Antibody mutations against precorrin-2 dehydrogenase

Target, precorrin-2 dehydrogenase from Agrilactobacillus (possibly one domain): MKTYPVALKISGYQVLIVGGGRVALRKVRGLQDTGAHITVVAPVIKAEILPLVQQVEQREFQFRDLLDKDMVFCCTNSLQLNQRIARSANGDQLVNNTSAHEDSNFYNYAVLVEEELNILIGSEGHHIRATKALKEELKAYFQDKRR

Starting antibody Fv, heavy and light chains: VH: QVQLVQSGAEVKKPGSSVKVSCKASGGTIDTHKISWVRQAPGQGLEWMGWISLLYEKTNYAQKFQGRVIITADESSNTAYMELNSLKSEDTAVYYCAKIEQEFNPNKPPGRSEFEVIWGQGTMVTVSS VL: DIVLTQTPLSLPVSLGDQASISCRSSQSLQHGFRPDRLHWYLQKPGQSPKLLIYKASNRASGVPDRFSGSGSGTDFTLKISRVEAEDLGVYFCSQETRIPPYTFGAGTKLELK

The site spans helical target residues around F63 and S88, strand residues L94 and V95, and neighbouring loops, including L67–D70 and A89–Q93. Numbering runs sequentially along each chain, and antibody residues are marked heavy or light. Nothing here is measured: every structure and outcome is a computed prediction. Each trial is compared with the baseline, the best design so far.

1. Problem: Is heavy F103N + light F33Y a predicted downgrade from the baseline? Solution: Yes, a large one. Heavy F103, in CDR-H3, rests against target A89, N90, V95 and N105, while light F33, in CDR-L1, meets target Y13 and L94. Both replacements are more polar, which may suit these surfaces poorly, but the variant has no reliable pose to inspect.

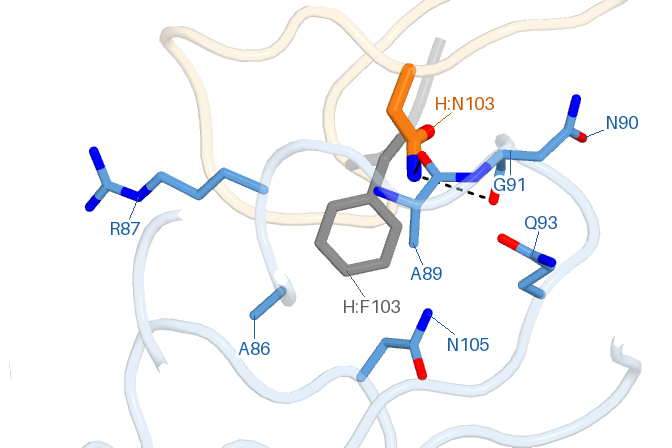
Heavy F103N near target A89, N90 and N105, with the old side chain gray, the new one orange and target residues blue. The close-ups each come from a single predicted structure, whose polar contacts are dashed; the text follows the consensus of the predictions, so the two can differ.

2. Problem: What is the expected binding outcome of heavy E102K + N104D? Solution: Probably improved binding. Both flank heavy F103: position 102 only grazes the target before and after, and 104 makes no lasting contact. Heavy F103 gains a backbone hydrogen bond with target A89 and packing against target D103, though a few contacts elsewhere disappear. The benefit may be indirect, through loop shape. Both mutations join the baseline.

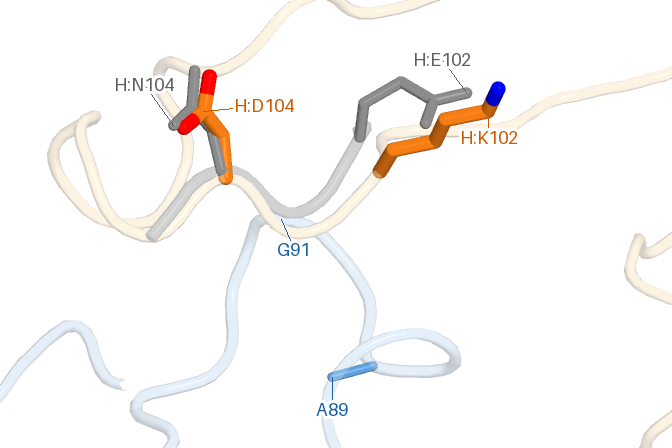
Heavy E102K + N104D with target A89 and G91.

3. Problem: Rate light Q30K + R34F in the model: helps, hurts, or neutral? Solution: Helps. In CDR-L1, position 30 has no persistent contact either way. Light R34 gives up a salt bridge to target D70 and hydrogen bonds to the target backbone, while the phenylalanine lies against target Y13 and D70. Light F33 gains a backbone hydrogen bond to target Y13. Ring packing may outweigh the lost polar bonds. Both mutations carry forward.

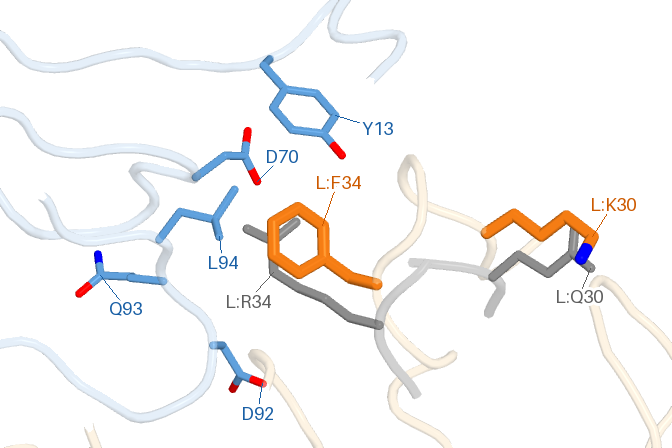
Light R34F + Q30K with target Y13, D70 and D92.

4. Problem: With heavy H32L + light R98Y, would the modelled complex be more or less stable? Solution: Much less stable. Heavy H32, in CDR-H1, hydrogen-bonds to the backbone of target S88, which a leucine side chain cannot do. Light R98, in CDR-L3, forms salt bridges with target D68 and D70, and tyrosine lacks the charge. Either loss could matter, but no trustworthy pose emerges.

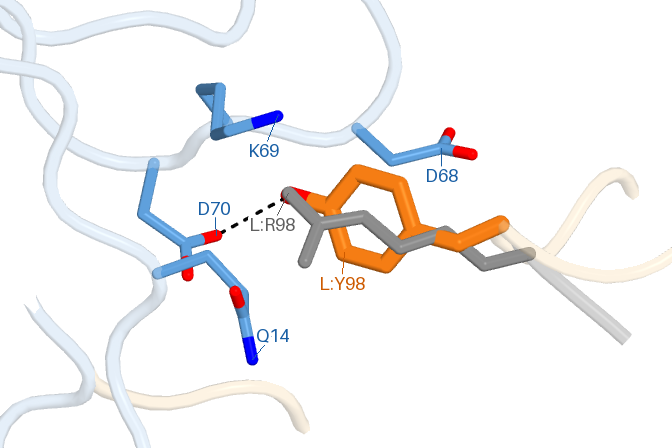
Light R98Y near target D68, K69 and D70.

5. Problem: Would heavy F103H + P105E strengthen the predicted grip on the target? Solution: No, it weakens the grip greatly. Histidine keeps the phenylalanine's packing partners and even adds backbone hydrogen bonds. However, where heavy P105 only brushes the target, glutamate puts a negative charge beside target D103. Repulsion, a more polar ring or the loss of proline's stiffness could each contribute.

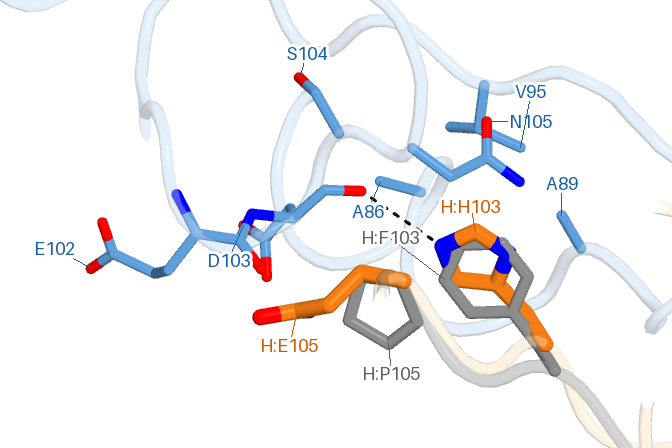
Heavy F103H + P105E with target A89, V95, D103 and N105.

6. Problem: Does heavy Q101D + light F33I strengthen predicted binding? Solution: Yes, it does. In CDR-H3, position 101 keeps its backbone bond with target G91, although aspartate brings a like charge near target D92. Isoleucine retains the backbone bond to target Y13 and packing on L94, shedding the ring's packing on L8 and Y13. Heavy F103 regains its bond with target A89, and light F34 reaches target Q93. The loops may settle better, but these mixed changes leave the cause unclear. Both mutations enter the baseline.

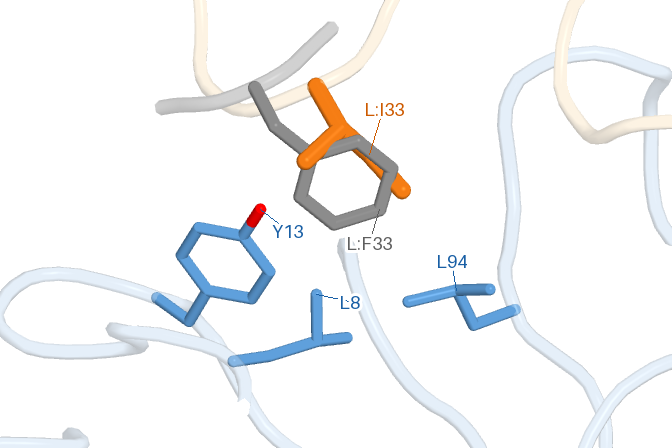
Light F33I with target L8, Y13 and L94.

7. Problem: Should heavy F103Y + P109S be considered a predicted downgrade? Solution: Yes, a downgrade. Tyrosine preserves most of the ring's packing, reaches target A86 and hydrogen-bonds to the backbone of target D103 and N105. Further along CDR-H3, serine loses the proline's contact with target L94. That loss may outweigh the new bonds, though the tyrosine is not tested alone.

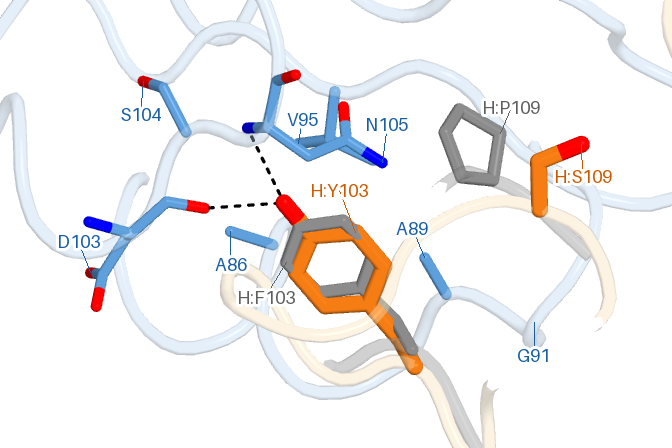
Heavy F103Y + P109S with target A86, G91, D103 and N105.

8. Problem: How is heavy K107F + P109E expected to affect binding? Solution: Probably diminished binding. Heavy K107 only skims target N105, and phenylalanine finds no lasting partner. Glutamate loses the proline's packing on target L94, and neighbouring heavy G110 loses its backbone bond with target G91. As in trial 7, removing this proline may unsettle the loop.

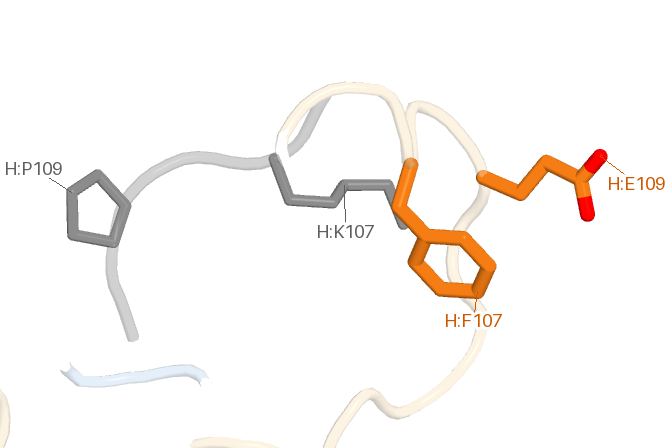
Heavy P109E + K107F, with the old binder laid onto the new pose and no target residue near enough to draw.

9. Problem: Is heavy F103L + light P35I predicted to help, hurt, or be neutral? Solution: It hurts badly. Leucine keeps the backbone bond with target A89 but trades packing on target N90 and D103 for G91. In CDR-L1, isoleucine presses against target D92, which the proline scarcely reaches, and light H31 loses its hold on target D70. Hydrophobicity alone may not replace a flat ring, or the light loop may need its proline.

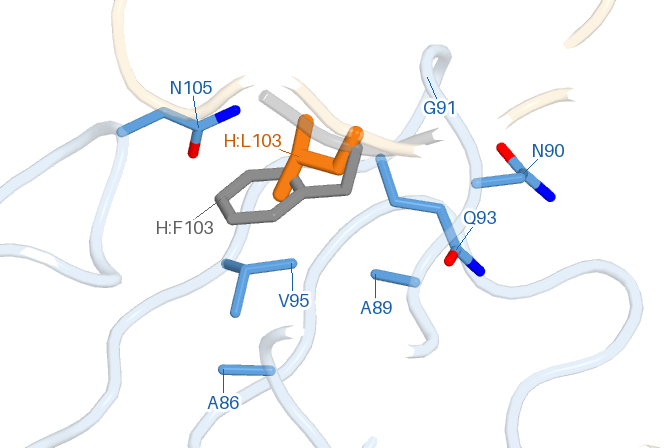
Heavy F103L with target A89, N90, G91 and V95.

10. Problem: Would heavy F103T + light I33W make the modelled complex more or less stable? Solution: Far less stable. Threonine hydrogen-bonds to target N105 but packs only against A89, giving up N90, V95 and D103. Tryptophan adds packing on target L8 and Y13 but loses the backbone bond to Y13. Extra bulk on the light chain apparently does not compensate for these losses.

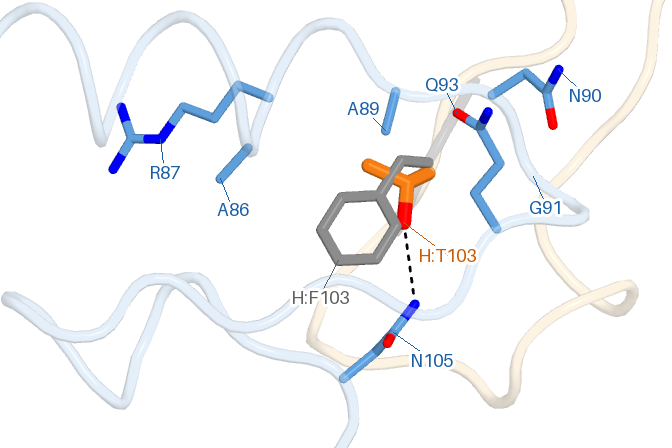
Heavy F103T near target A89, N90 and N105.

11. Problem: Would heavy G110S + light K55H tighten the computed grip? Solution: No, it loosens sharply. Heavy G110 bonds backbone to backbone with target G91, and light K55, in CDR-L2, forms a salt bridge with target D92. Neither replacement keeps a steady contact. Glycine may allow a backbone shape that serine resists, and mostly neutral histidine is a poor substitute for lysine's charge.

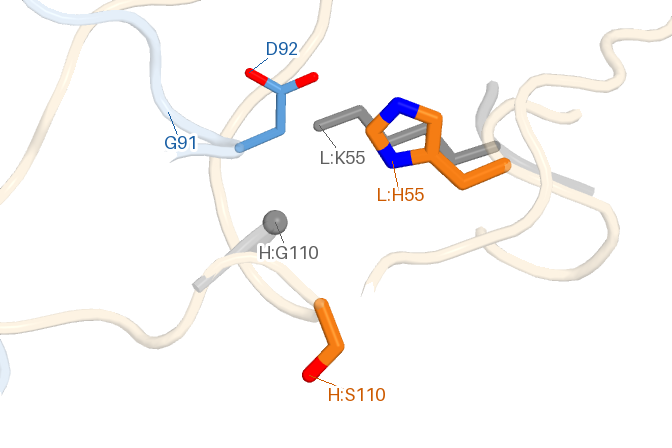
Heavy G110S + light K55H with target G91 and D92.

12. Problem: Does heavy P105Q + light F34H strengthen binding in the prediction? Solution: No, binding gets much weaker. Glutamine exchanges the proline's packing on target D103 for contact with target E102, including a hydrogen bond. Histidine hydrogen-bonds to target D70 and the D92 backbone but loses the phenylalanine's packing on D92, Q93 and L94. As in trial 3, position 34 seems to gain more from nonpolar packing than from hydrogen bonds.

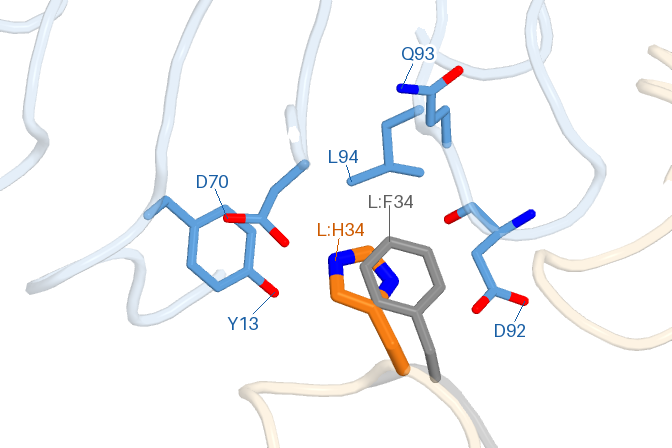
Light F34H with target D70, D92, Q93 and L94.

13. Problem: Would heavy Y55D + light I33E count as a predicted downgrade? Solution: Yes, a severe one. Heavy Y55, in CDR-H2, lies against target F63, R64 and L67, and light I33 against target L94. Both mutations introduce negative charge at largely hydrophobic contacts, where shedding water is probably costly. The variant yields no dependable pose to confirm this.

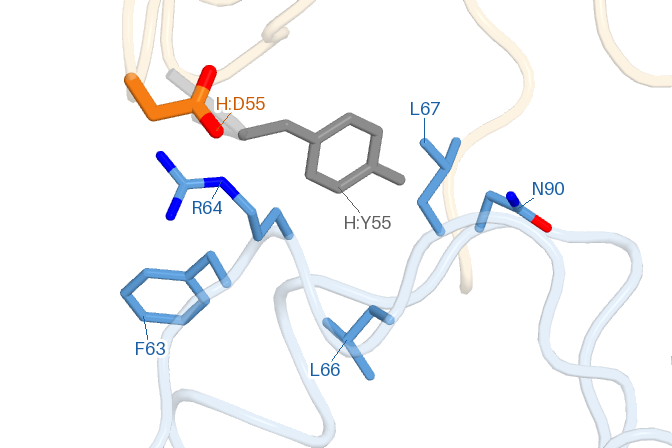
Heavy Y55D, laid onto the earlier design's pose, with target F63, R64 and L67.

14. Problem: What binding outcome is expected from light I33Q + R98N? Solution: Probably weaker binding. Glutamine loses the isoleucine's packing on target L94 and its backbone bond to Y13. Asparagine still touches target D68 but lacks the arginine's salt bridges to D68 and D70 and its bonds to the target backbone. Neutral amides seem to replace neither hydrophobic packing nor positive charge.

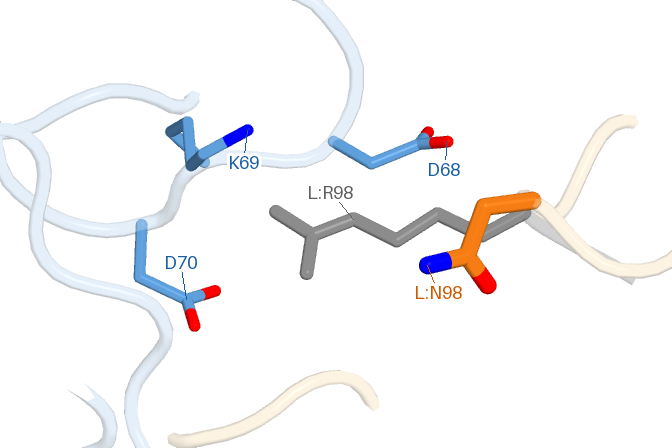
Light R98N with target D68, K69 and D70.

15. Problem: Rate the predicted effect of heavy F103Q + light R37H: helps, hurts, or neutral? Solution: Hurts greatly. Glutamine hydrogen-bonds to target N90, Q93 and N105 but loses all the ring's packing and the backbone bond with A89. In CDR-L1, histidine reduces the arginine's salt bridge with target D92 to a hydrogen bond and packing. Again, new hydrogen bonds appear insufficient.

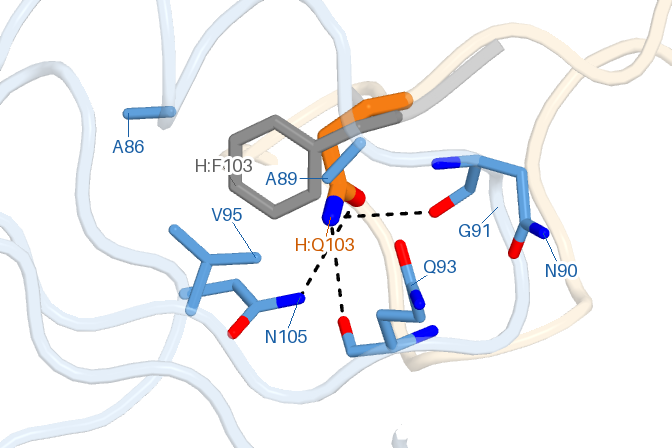
Heavy F103Q with target A89, N90, Q93 and N105.

16. Problem: With heavy D101N + light R98Y, is the complex predicted to be more or less stable? Solution: Less stable. Asparagine removes the like-charge pairing with target D92 and hydrogen-bonds to it instead. Tyrosine touches target D68 and hydrogen-bonds to D70 but loses both of the arginine's salt bridges, plausibly the greater effect. Heavy H32 also loses its bond to target S88.

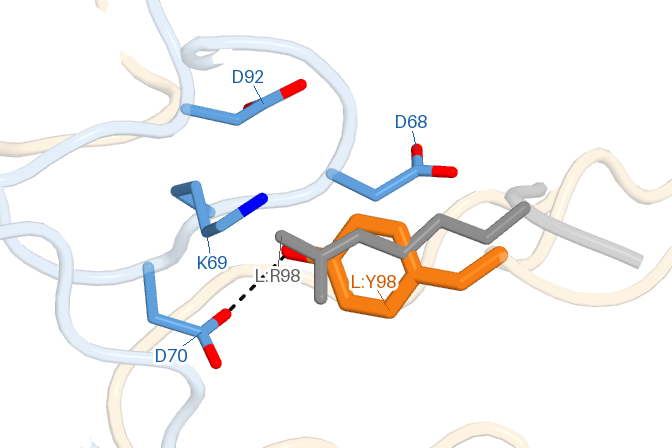
Light R98Y with target D68, K69 and D70.

The overall best design comes from trial 6 and carries heavy Q101D + E102K + N104D and light Q30K + F33I + R34F. It is predicted to bind far better than the start, with a confidently modelled interface.

Final sequence: VH: QVQLVQSGAEVKKPGSSVKVSCKASGGTIDTHKISWVRQAPGQGLEWMGWISLLYEKTNYAQKFQGRVIITADESSNTAYMELNSLKSEDTAVYYCAKIEDKFDPNKPPGRSEFEVIWGQGTMVTVSS VL: DIVLTQTPLSLPVSLGDQASISCRSSQSLKHGIFPDRLHWYLQKPGQSPKLLIYKASNRASGVPDRFSGSGSGTDFTLKISRVEAEDLGVYFCSQETRIPPYTFGAGTKLELK

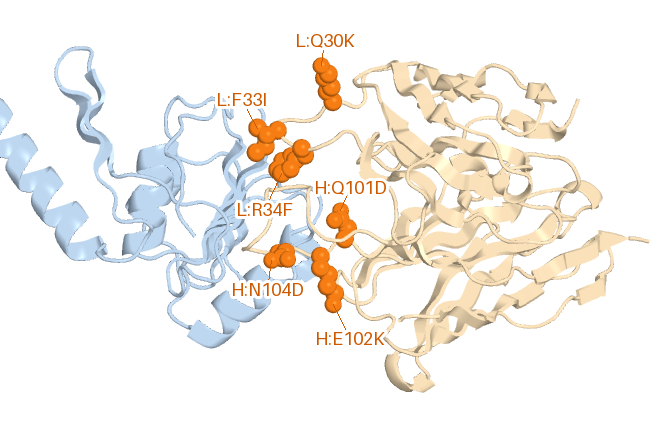
The whole final complex, with the target pale blue, the binder pale orange and side chains that differ from the start as orange spheres.

What does this target want? Mutations always come in pairs here, so each position's role is an inference. The predictions favor phenylalanine at heavy 103, covering target A89, N90 and V95. Every replacement tried belongs to a poorer variant, with the tyrosine variant losing least. They also favor nonpolar side chains at light I33, light F34 and heavy P109 around target L94, and the aromatic heavy Y55 against target F63 and L67.

For the acidic loops, the predictions favor positive partners: light R98 for target D68 and D70, and light R37 and K55 for target D92. Charge is not needed at every such contact, as light F34 shows. The favored design also keeps hydrogen bonds to the target backbone, from heavy H32 to S88, heavy F103 to A89, and heavy D101 and G110 to G91.

The predictions argue against trading nonpolar packing for extra hydrogen bonds, placing acids on hydrophobic patches, neutralizing light 37, 55 or 98, and replacing heavy P105, P109, G110 or light P35, which probably shape the loops.